The binder covered a patch of helices and loops on an LLM-partnered FMN reductase (CE1759 family) from Corynebacterium, where leucine and tyrosine side chains lay among charged ones. All structures and binding effects described here were inferred by computation, not observed.

Target: MRTIAIVHAGLSNPSSSRKLGEAIAARVEQHLSTHNEQTTIYLIELKDLGHDLVDMLIDCTTPSKKLQEAIDKVTQADALIAVTPVFQASYSGLFKMFFDVLDPQSLIKVPVIIASNAGSLRHALVLEYAVRPLFAYLRAAIVPTAVLVTPSDKTPEYQSALDSRIDRAASELVSLLIPSDTTLD

Starting minibinder: EEFTQYELNLQEHYLQYRVRPEGNDLGRRALQRYRALRAAGDDEAIEDLFAAVIRWRNGQISDAALEKYLR

The predicted pose of the binder on its target:
């Protein structure tokens, strides 16, 4: 049994960030099933936690019950899929606030896929220059393949390439969860 | 539409230091074309070139498709 947490900062219903997180998680689950591992997936929608996050950051030393449950699911998960829309050329404020309330040691060595949805490829560097540094500081085990999705990736020309990149990221994550057994040879 | 100087600096840094040579010289040529477009202030052409480089780096377009942006 492996637990995977999806944390996404999408605001709409349904959101592109949620859809991306779920697509990645489905491929991770698929890879884990080939190793006879069952998967439990927790979906954390940060839009539902916005007021709780602000209250904790400004006025409270104790998170609300709802926020504490989300924190526990993320920090106790075997792996994390972290998805942010691009706002102002960076990760969203909600995305940052959630990670600001975590114990700074809670994600050490945790396998993480970073992903983002953006309006255009002009923002392609957000994953390498904003999101990856956040998780690198937290010492997470960030997989090499980061996943960016734009509307142009949803065209017939690029959909297969997007699916392959999601599969590659998922495979990299599963390799961290189920390392190859040492051969006797 | 218009890129800030910060965005342009980041794009150029990426092209110079993060796009590795592949023996067909396309990464070097992309940087040269980028610099020419930046000097001309042609932000529309910069956006098209940068998107093509990203897709090429991700394996989504061929070398030949990228070359069309370098002319």
């Amino acid at each position: 049994m492996r637990t995977i947490a999806i944390v996404h900062a999408g605001l709409s219903n349904p959101s592109s960030s949620r859809k991306l997180g779920e697509a990645i998680a489905a491929r991770v689950e698929q890879h884990l099933s080939t190793h006879n591992e069952q998967t439990t997936i927790y979906l954390i929608e940060l839009k539902d936690l916005g007021h709780d996050l602000v209250d904790m950051l400004i006025d409270c030393t104790t998170p609300s019950k709802k926020l504490q449950e989300a924190i526990d699911k993320v920090t106790q998960a075997d792996a994390l899929i972290a998805v942010t829309p691009v706002f102002q050329a960076s990760y969203s404020g909600l995305f940052k606030m959630f990670f600001d309330v975590l114990d700074p040691q809670s994600l050490i060595k945790v396998p993480v896929i970073i992903a983002s949805n953006a309006g255009s490829l002009r923002h392609a560097l957000v994953l390498e220059y904003a999101v990856r540094p956040l998780f690198a500081y937290l010492r997470a085990a960030i997989v090499p393949t980061a996943v960016l999705v734009t509307p142009s990736d949803k065209t017939p020309e690029y959909q297969s390439a997007l699916d392959s990149r999601i599969d590659r990221a998922a495979s990299e994550l599963v390799s961290l969860l189920i390392p190859s057994d040492t051969t006797l040879d | 539409e218009e890129f800030t100087q910060y965005e342009l600096n980041l794009q150029e840094h990426y092209l110079q230091y993060r796009v590795r040579p592949e023996g067909n010289d396309l990464g070097r040529r992309a940087l040269q074309r980028y610099r020419a477009l930046r000097a001309a202030g042609d932000d529309e052409a910069i956006e098209d070139l940068f998107a093509a480089v990203i897709r090429w780096r991700n394996g989504q377009i061929s070398d030949a498709a990228l070359e069309k942006y370098l002319r």

The binder had 71 residues, so any higher number below belongs to the target. Around binder helix 1, Phe3 and Glu7 met Arg122, Leu10 and His13 met Tyr129, and Tyr14 lay on Leu125. On helix 3, Phe50, Ala51 and Ile54 covered Leu125, Leu121 and Ala124, while Arg55 reached Ser152 and Asp153. Each trial mutated the parent, the best design up to that point.

Trial 1, E1F+Q60I, was less likely to bind, by the model. Phe1 settled against Arg122, and Ile60 added Tyr158 to the glutamine's contact with Ala161. However, Ile61 left Tyr158 and Arg55 lost its salt bridge to Asp153, so the new packing may have displaced useful contacts.

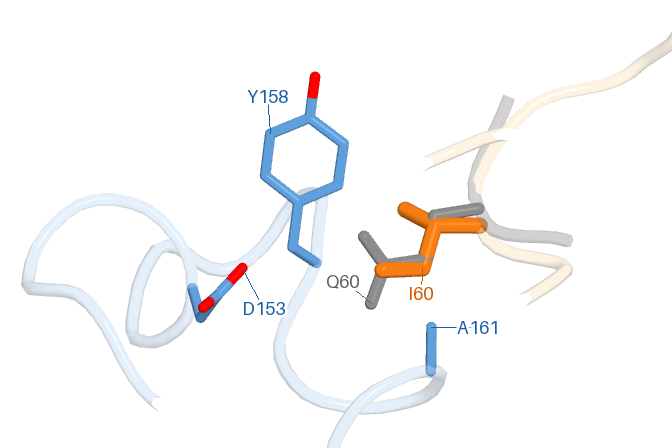
Q60I near target Asp153, Tyr158 and Ala161, with the old side chain gray, the new one orange and target residues blue. Throughout, dashed lines are the polar contacts of just the one model drawn; the text follows the consensus of the predictions, so the two can differ.

In trial 2, L10T+Q60H+I61T lowered the modelled likelihood of binding. Thr10 still met Tyr129 and His60 still met Ala161, but Thr61 only grazed Tyr158. Replacing greasy side chains with threonine plausibly left these tyrosines less well covered.

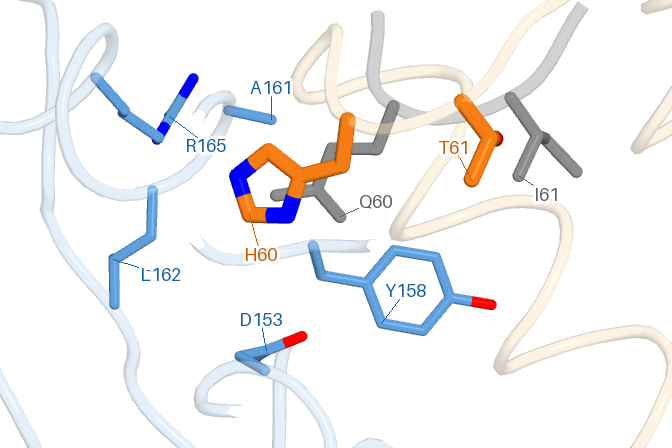
Q60H+I61T near target Tyr158, Ala161 and Leu162.

Trial 3, Y14W+Q60A, was predicted more likely to bind and became the parent. The broader ring of Trp14 spanned Leu125 and Tyr129, while Ala60 shifted from Ala161 to Tyr158. His13 also packed against Tyr129, and Phe50 against Arg122. Better hydrophobic coverage may have outweighed the lost Arg55–Asp153 salt bridge.

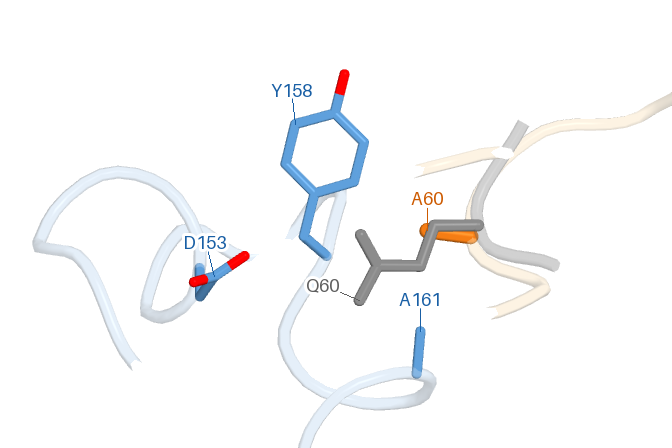
Q60A near target Asp153, Tyr158 and Ala161.

With E7P+F50L, trial 4 was far less likely to bind, by the model. It could not be placed reliably on the target. Proline removed the charge that paired with Arg122 and could have distorted helix 1, while leucine offered Leu125 less surface than phenylalanine had.

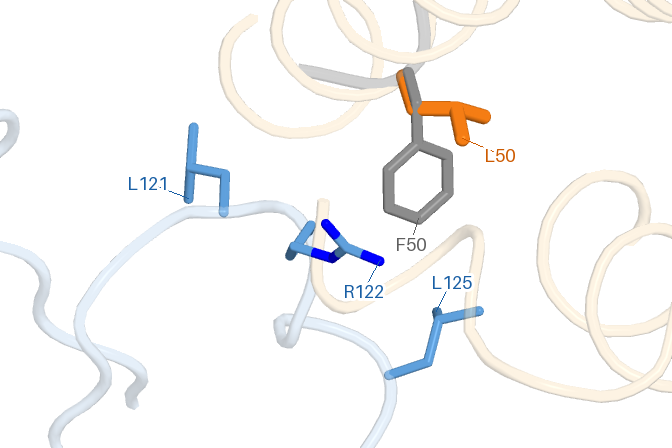
F50L laid onto the parent's pose, near target Leu121, Arg122 and Leu125.

Trial 5, F3Y+N58Q, left predicted binding about the same, and neither mutation was kept. Tyr3 rested on Arg122 as phenylalanine had. Gln58 stayed against Arg165 without the asparagine's hydrogen bond, a loss perhaps offset by the return of the Arg55–Asp153 bridge and a backbone hydrogen bond from Glu2 to Arg122.

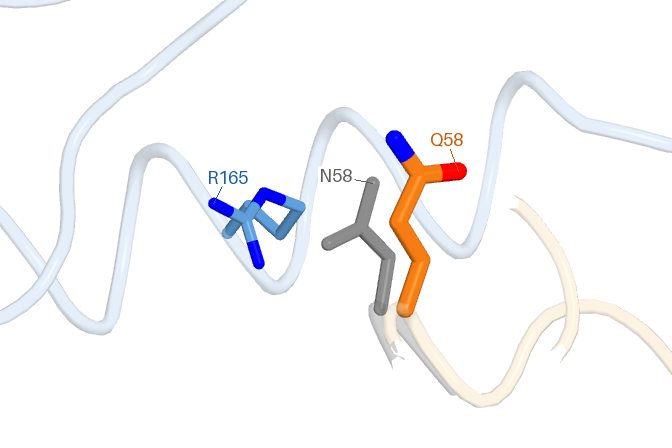
N58Q beside target Arg165.

For trial 6, E1M+L10V+F50W, the model again saw little change, and the parent stayed. Met1 only brushed Arg122, and Val10 held Tyr129. Trp50 covered Leu125 and hydrogen-bonded to the backbone of Leu121, but His13 and Trp14 lost their grip on Tyr129, so gains and losses may have cancelled.

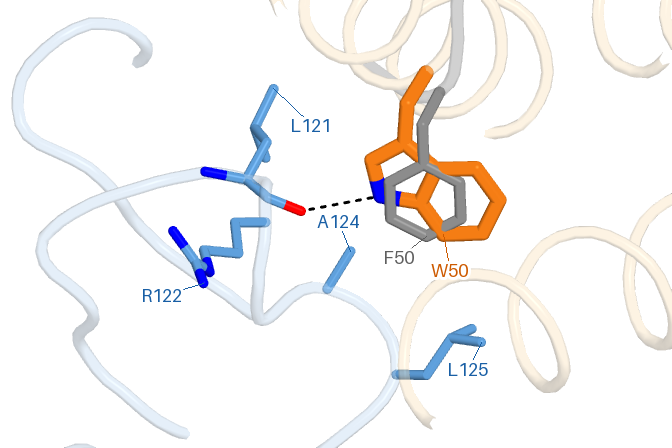
F50W near target Leu121, Arg122, Ala124 and Leu125.

Trial 7, A51N+N58Q+G59D, was more likely to bind, by the model, and all three mutations were carried forward. Asn51 and Gln58 stayed on Leu121 and Arg165. Where glycine had hardly reached Ala161, Asp59 formed a salt bridge with Arg168. An acid suited this arginine-rich edge, though it was never tested alone. Arg55 also regained Asp153, and Leu10 reached Leu125.

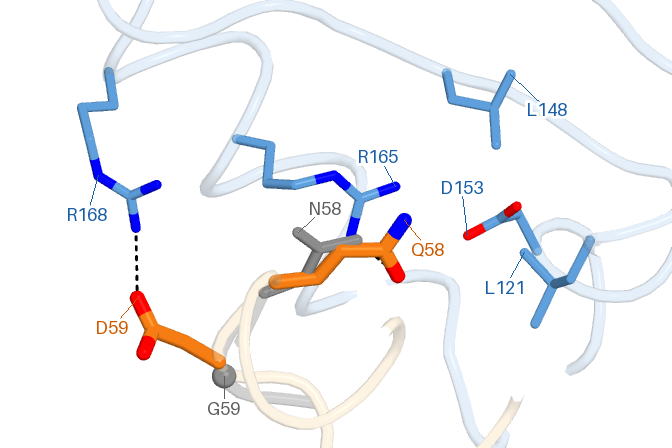
N58Q+G59D near target Asp153, Arg165 and Arg168.

In trial 8, F3Y+F50G+N51F made binding far less likely in the prediction. No dependable complex emerged. Since F3Y had been tolerated in trial 5, helix 3 was the likelier cause: glycine removed the ring covering Leu125 and could have loosened the helix, while Phe51 may have crowded Leu121.

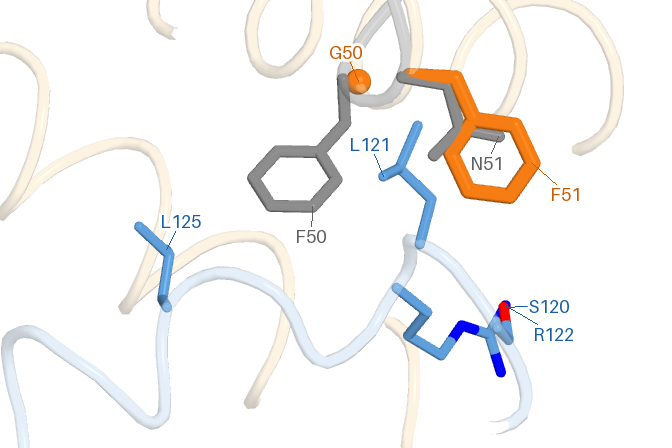
N51F+F50G near target Ser120, Leu121, Arg122 and Leu125.

Trial 9, L10W+R55Q, was much less likely to bind, by the model. Its position on the target was unresolved. Arg55 had laid its long stem against Leu121 and Tyr158 while bonding to Ser152 and Asp153, a combination hard for a shorter, neutral glutamine to reproduce. Tryptophan may also have overfilled the space beside Leu125 and Tyr129.

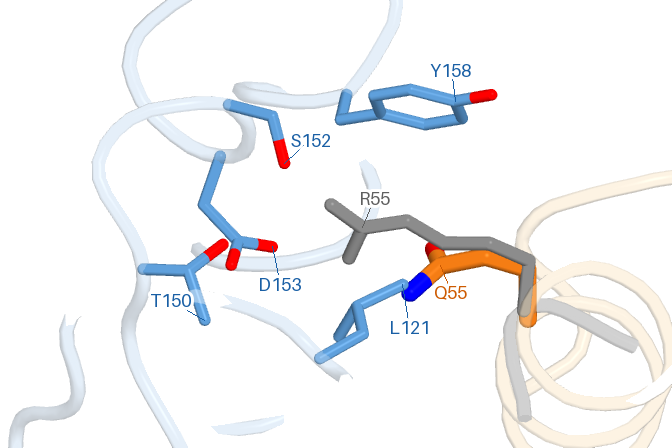
R55Q laid onto the parent's pose, near target Leu121, Ser152, Asp153 and Tyr158.

Predicted binding became less likely with F3T+I61H in trial 10. His61 packed against Tyr158, but Thr3 nearly lost touch with Arg122. Glu7 gave up its Arg122 salt bridge, which Glu1 took over; Tyr6 and Glu7 met Ala89, and Leu10 left Leu125. This suggested that the ring at position 3 had helped seat helix 1.

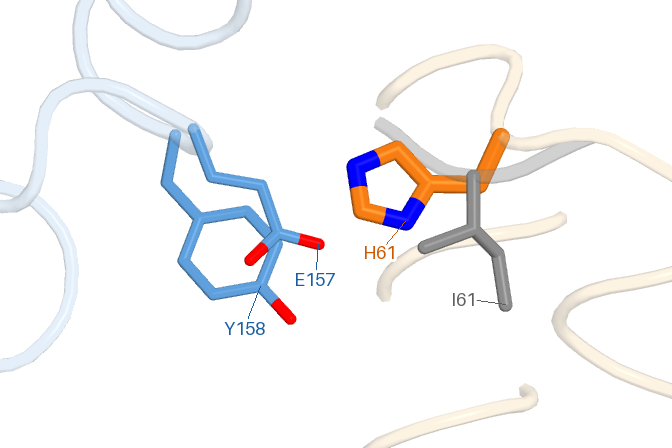
I61H near target Glu157 and Tyr158.

Trial 11, E7W+R55F, came out far less likely to bind in the model. No convincing binding geometry was found. Both mutations put an aromatic ring in place of a charge, removing the partners of Arg122 and Asp153 at once, so their separate costs were unknown.

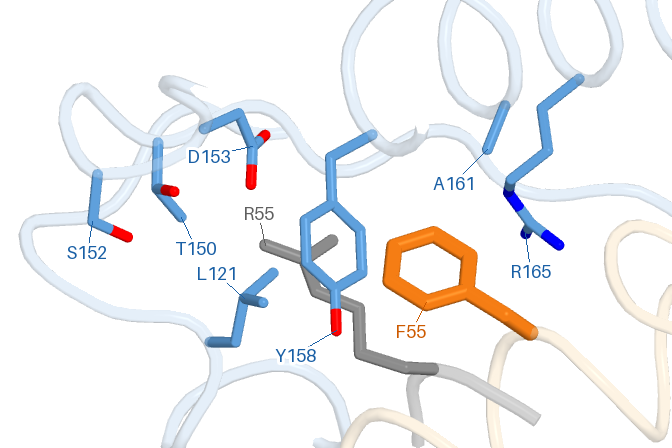
R55F near target Leu121, Ser152, Asp153 and Tyr158.

Trial 12, E2P+R18A, was about as likely to bind as the parent, by the model, and was set aside. Pro2 preserved the hydrogen bond to Arg122, which used the backbone rather than the side chain. Ala18 gave up the arginine's packing on Tyr129, and Leu10 slipped off Leu125, at little net cost.

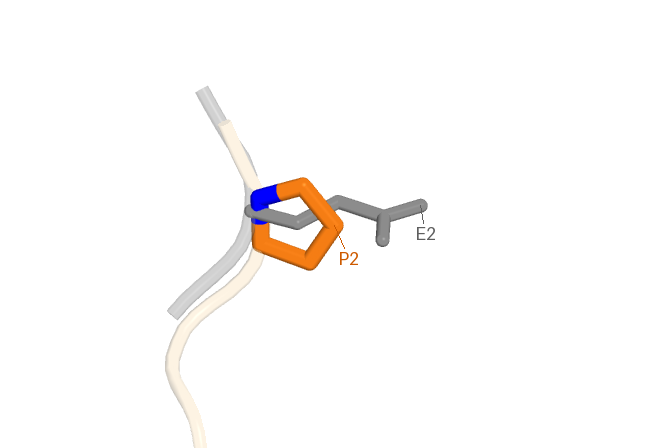
E2P, with no target residue close enough to be drawn.

With L10F+Q58W in trial 13, the modelled likelihood of binding fell sharply. Phe10 kept Tyr129 but lost Leu125. Trp58 reached beyond Arg165 to Leu121, Ala124 and Leu148, yet the wider contact did not rescue the design. Either ring might have been too bulky for the helices to sit well.

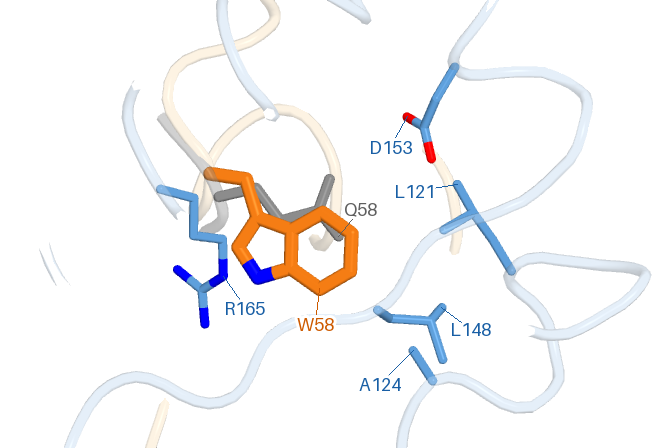
Q58W near target Leu121, Ala124, Leu148 and Arg165.

Trial 14, E2P+I54V, was judged by the model more likely to bind and replaced the parent. Pro2 retained the backbone hydrogen bond to Arg122, and Glu1 added its own. Val54 touched Leu121 and Ala124 just as isoleucine had, so the contacts explained little. Trial 12 hinted that the smaller valine mattered, but R18A could have masked a benefit from proline there.

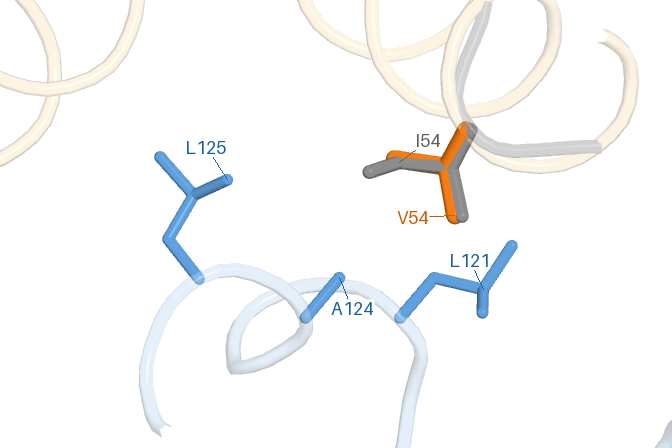
I54V near target Leu121, Ala124 and Leu125.

Trial 15, L10W+H13I, was far less likely to bind, by the model. Trp10 kept Tyr129 but missed Leu125, as Phe10 had. Ile13 could not make the histidine's hydrogen bond and scarcely met Tyr129, which Arg18 also left. Bulk at position 10 and the lost polar contact probably unsettled this end of the interface.

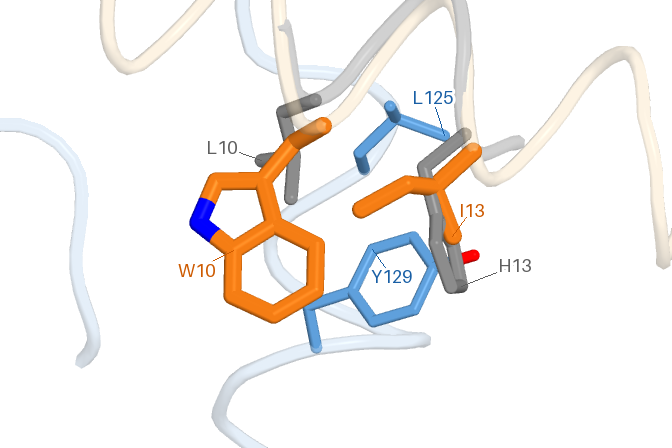
L10W+H13I near target Leu125 and Tyr129.

The best design came from trial 14 and carried E2P+Y14W+A51N+I54V+N58Q+G59D+Q60A. By the model it was far more likely to bind than the starting design, and its interface was predicted with confidence.

Final minibinder: EPFTQYELNLQEHWLQYRVRPEGNDLGRRALQRYRALRAAGDDEAIEDLFNAVVRWRQDAISDAALEKYLR

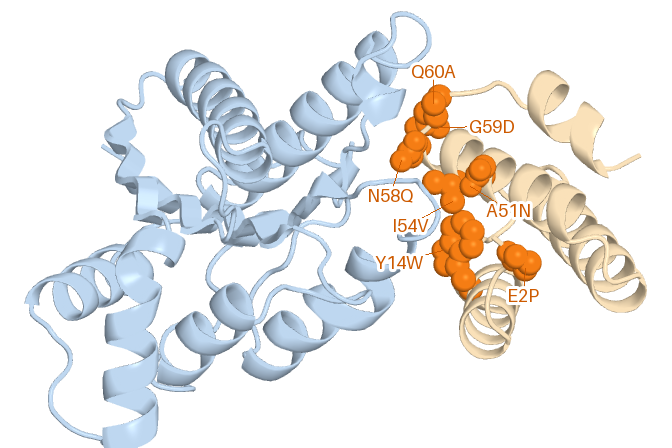
The final complex, with the target pale blue, the binder pale orange and side chains that differ from the start as orange spheres.

The predictions favored close hydrophobic cover of the target's Leu121, Ala124, Leu125 and Tyr129. On the binder, that meant a modest aliphatic side chain at 10, tryptophan at 14, an aromatic ring at 50 and a compact valine at 54, with His13 hydrogen-bonding to Tyr129. Around this core they favored a ring at 3 and an acid at 7 for Arg122, arginine at 55 for Ser152 and Asp153, an acid at 59 for Arg168, and alanine at 60 against Tyr158.

Because mutations always came in groups, these preferences remained inferences. The changes to avoid were those found in the least favored designs: aromatic bulk at 10, 51 or 58, a smaller side chain at 50, and loss of Glu7, His13 or Arg55.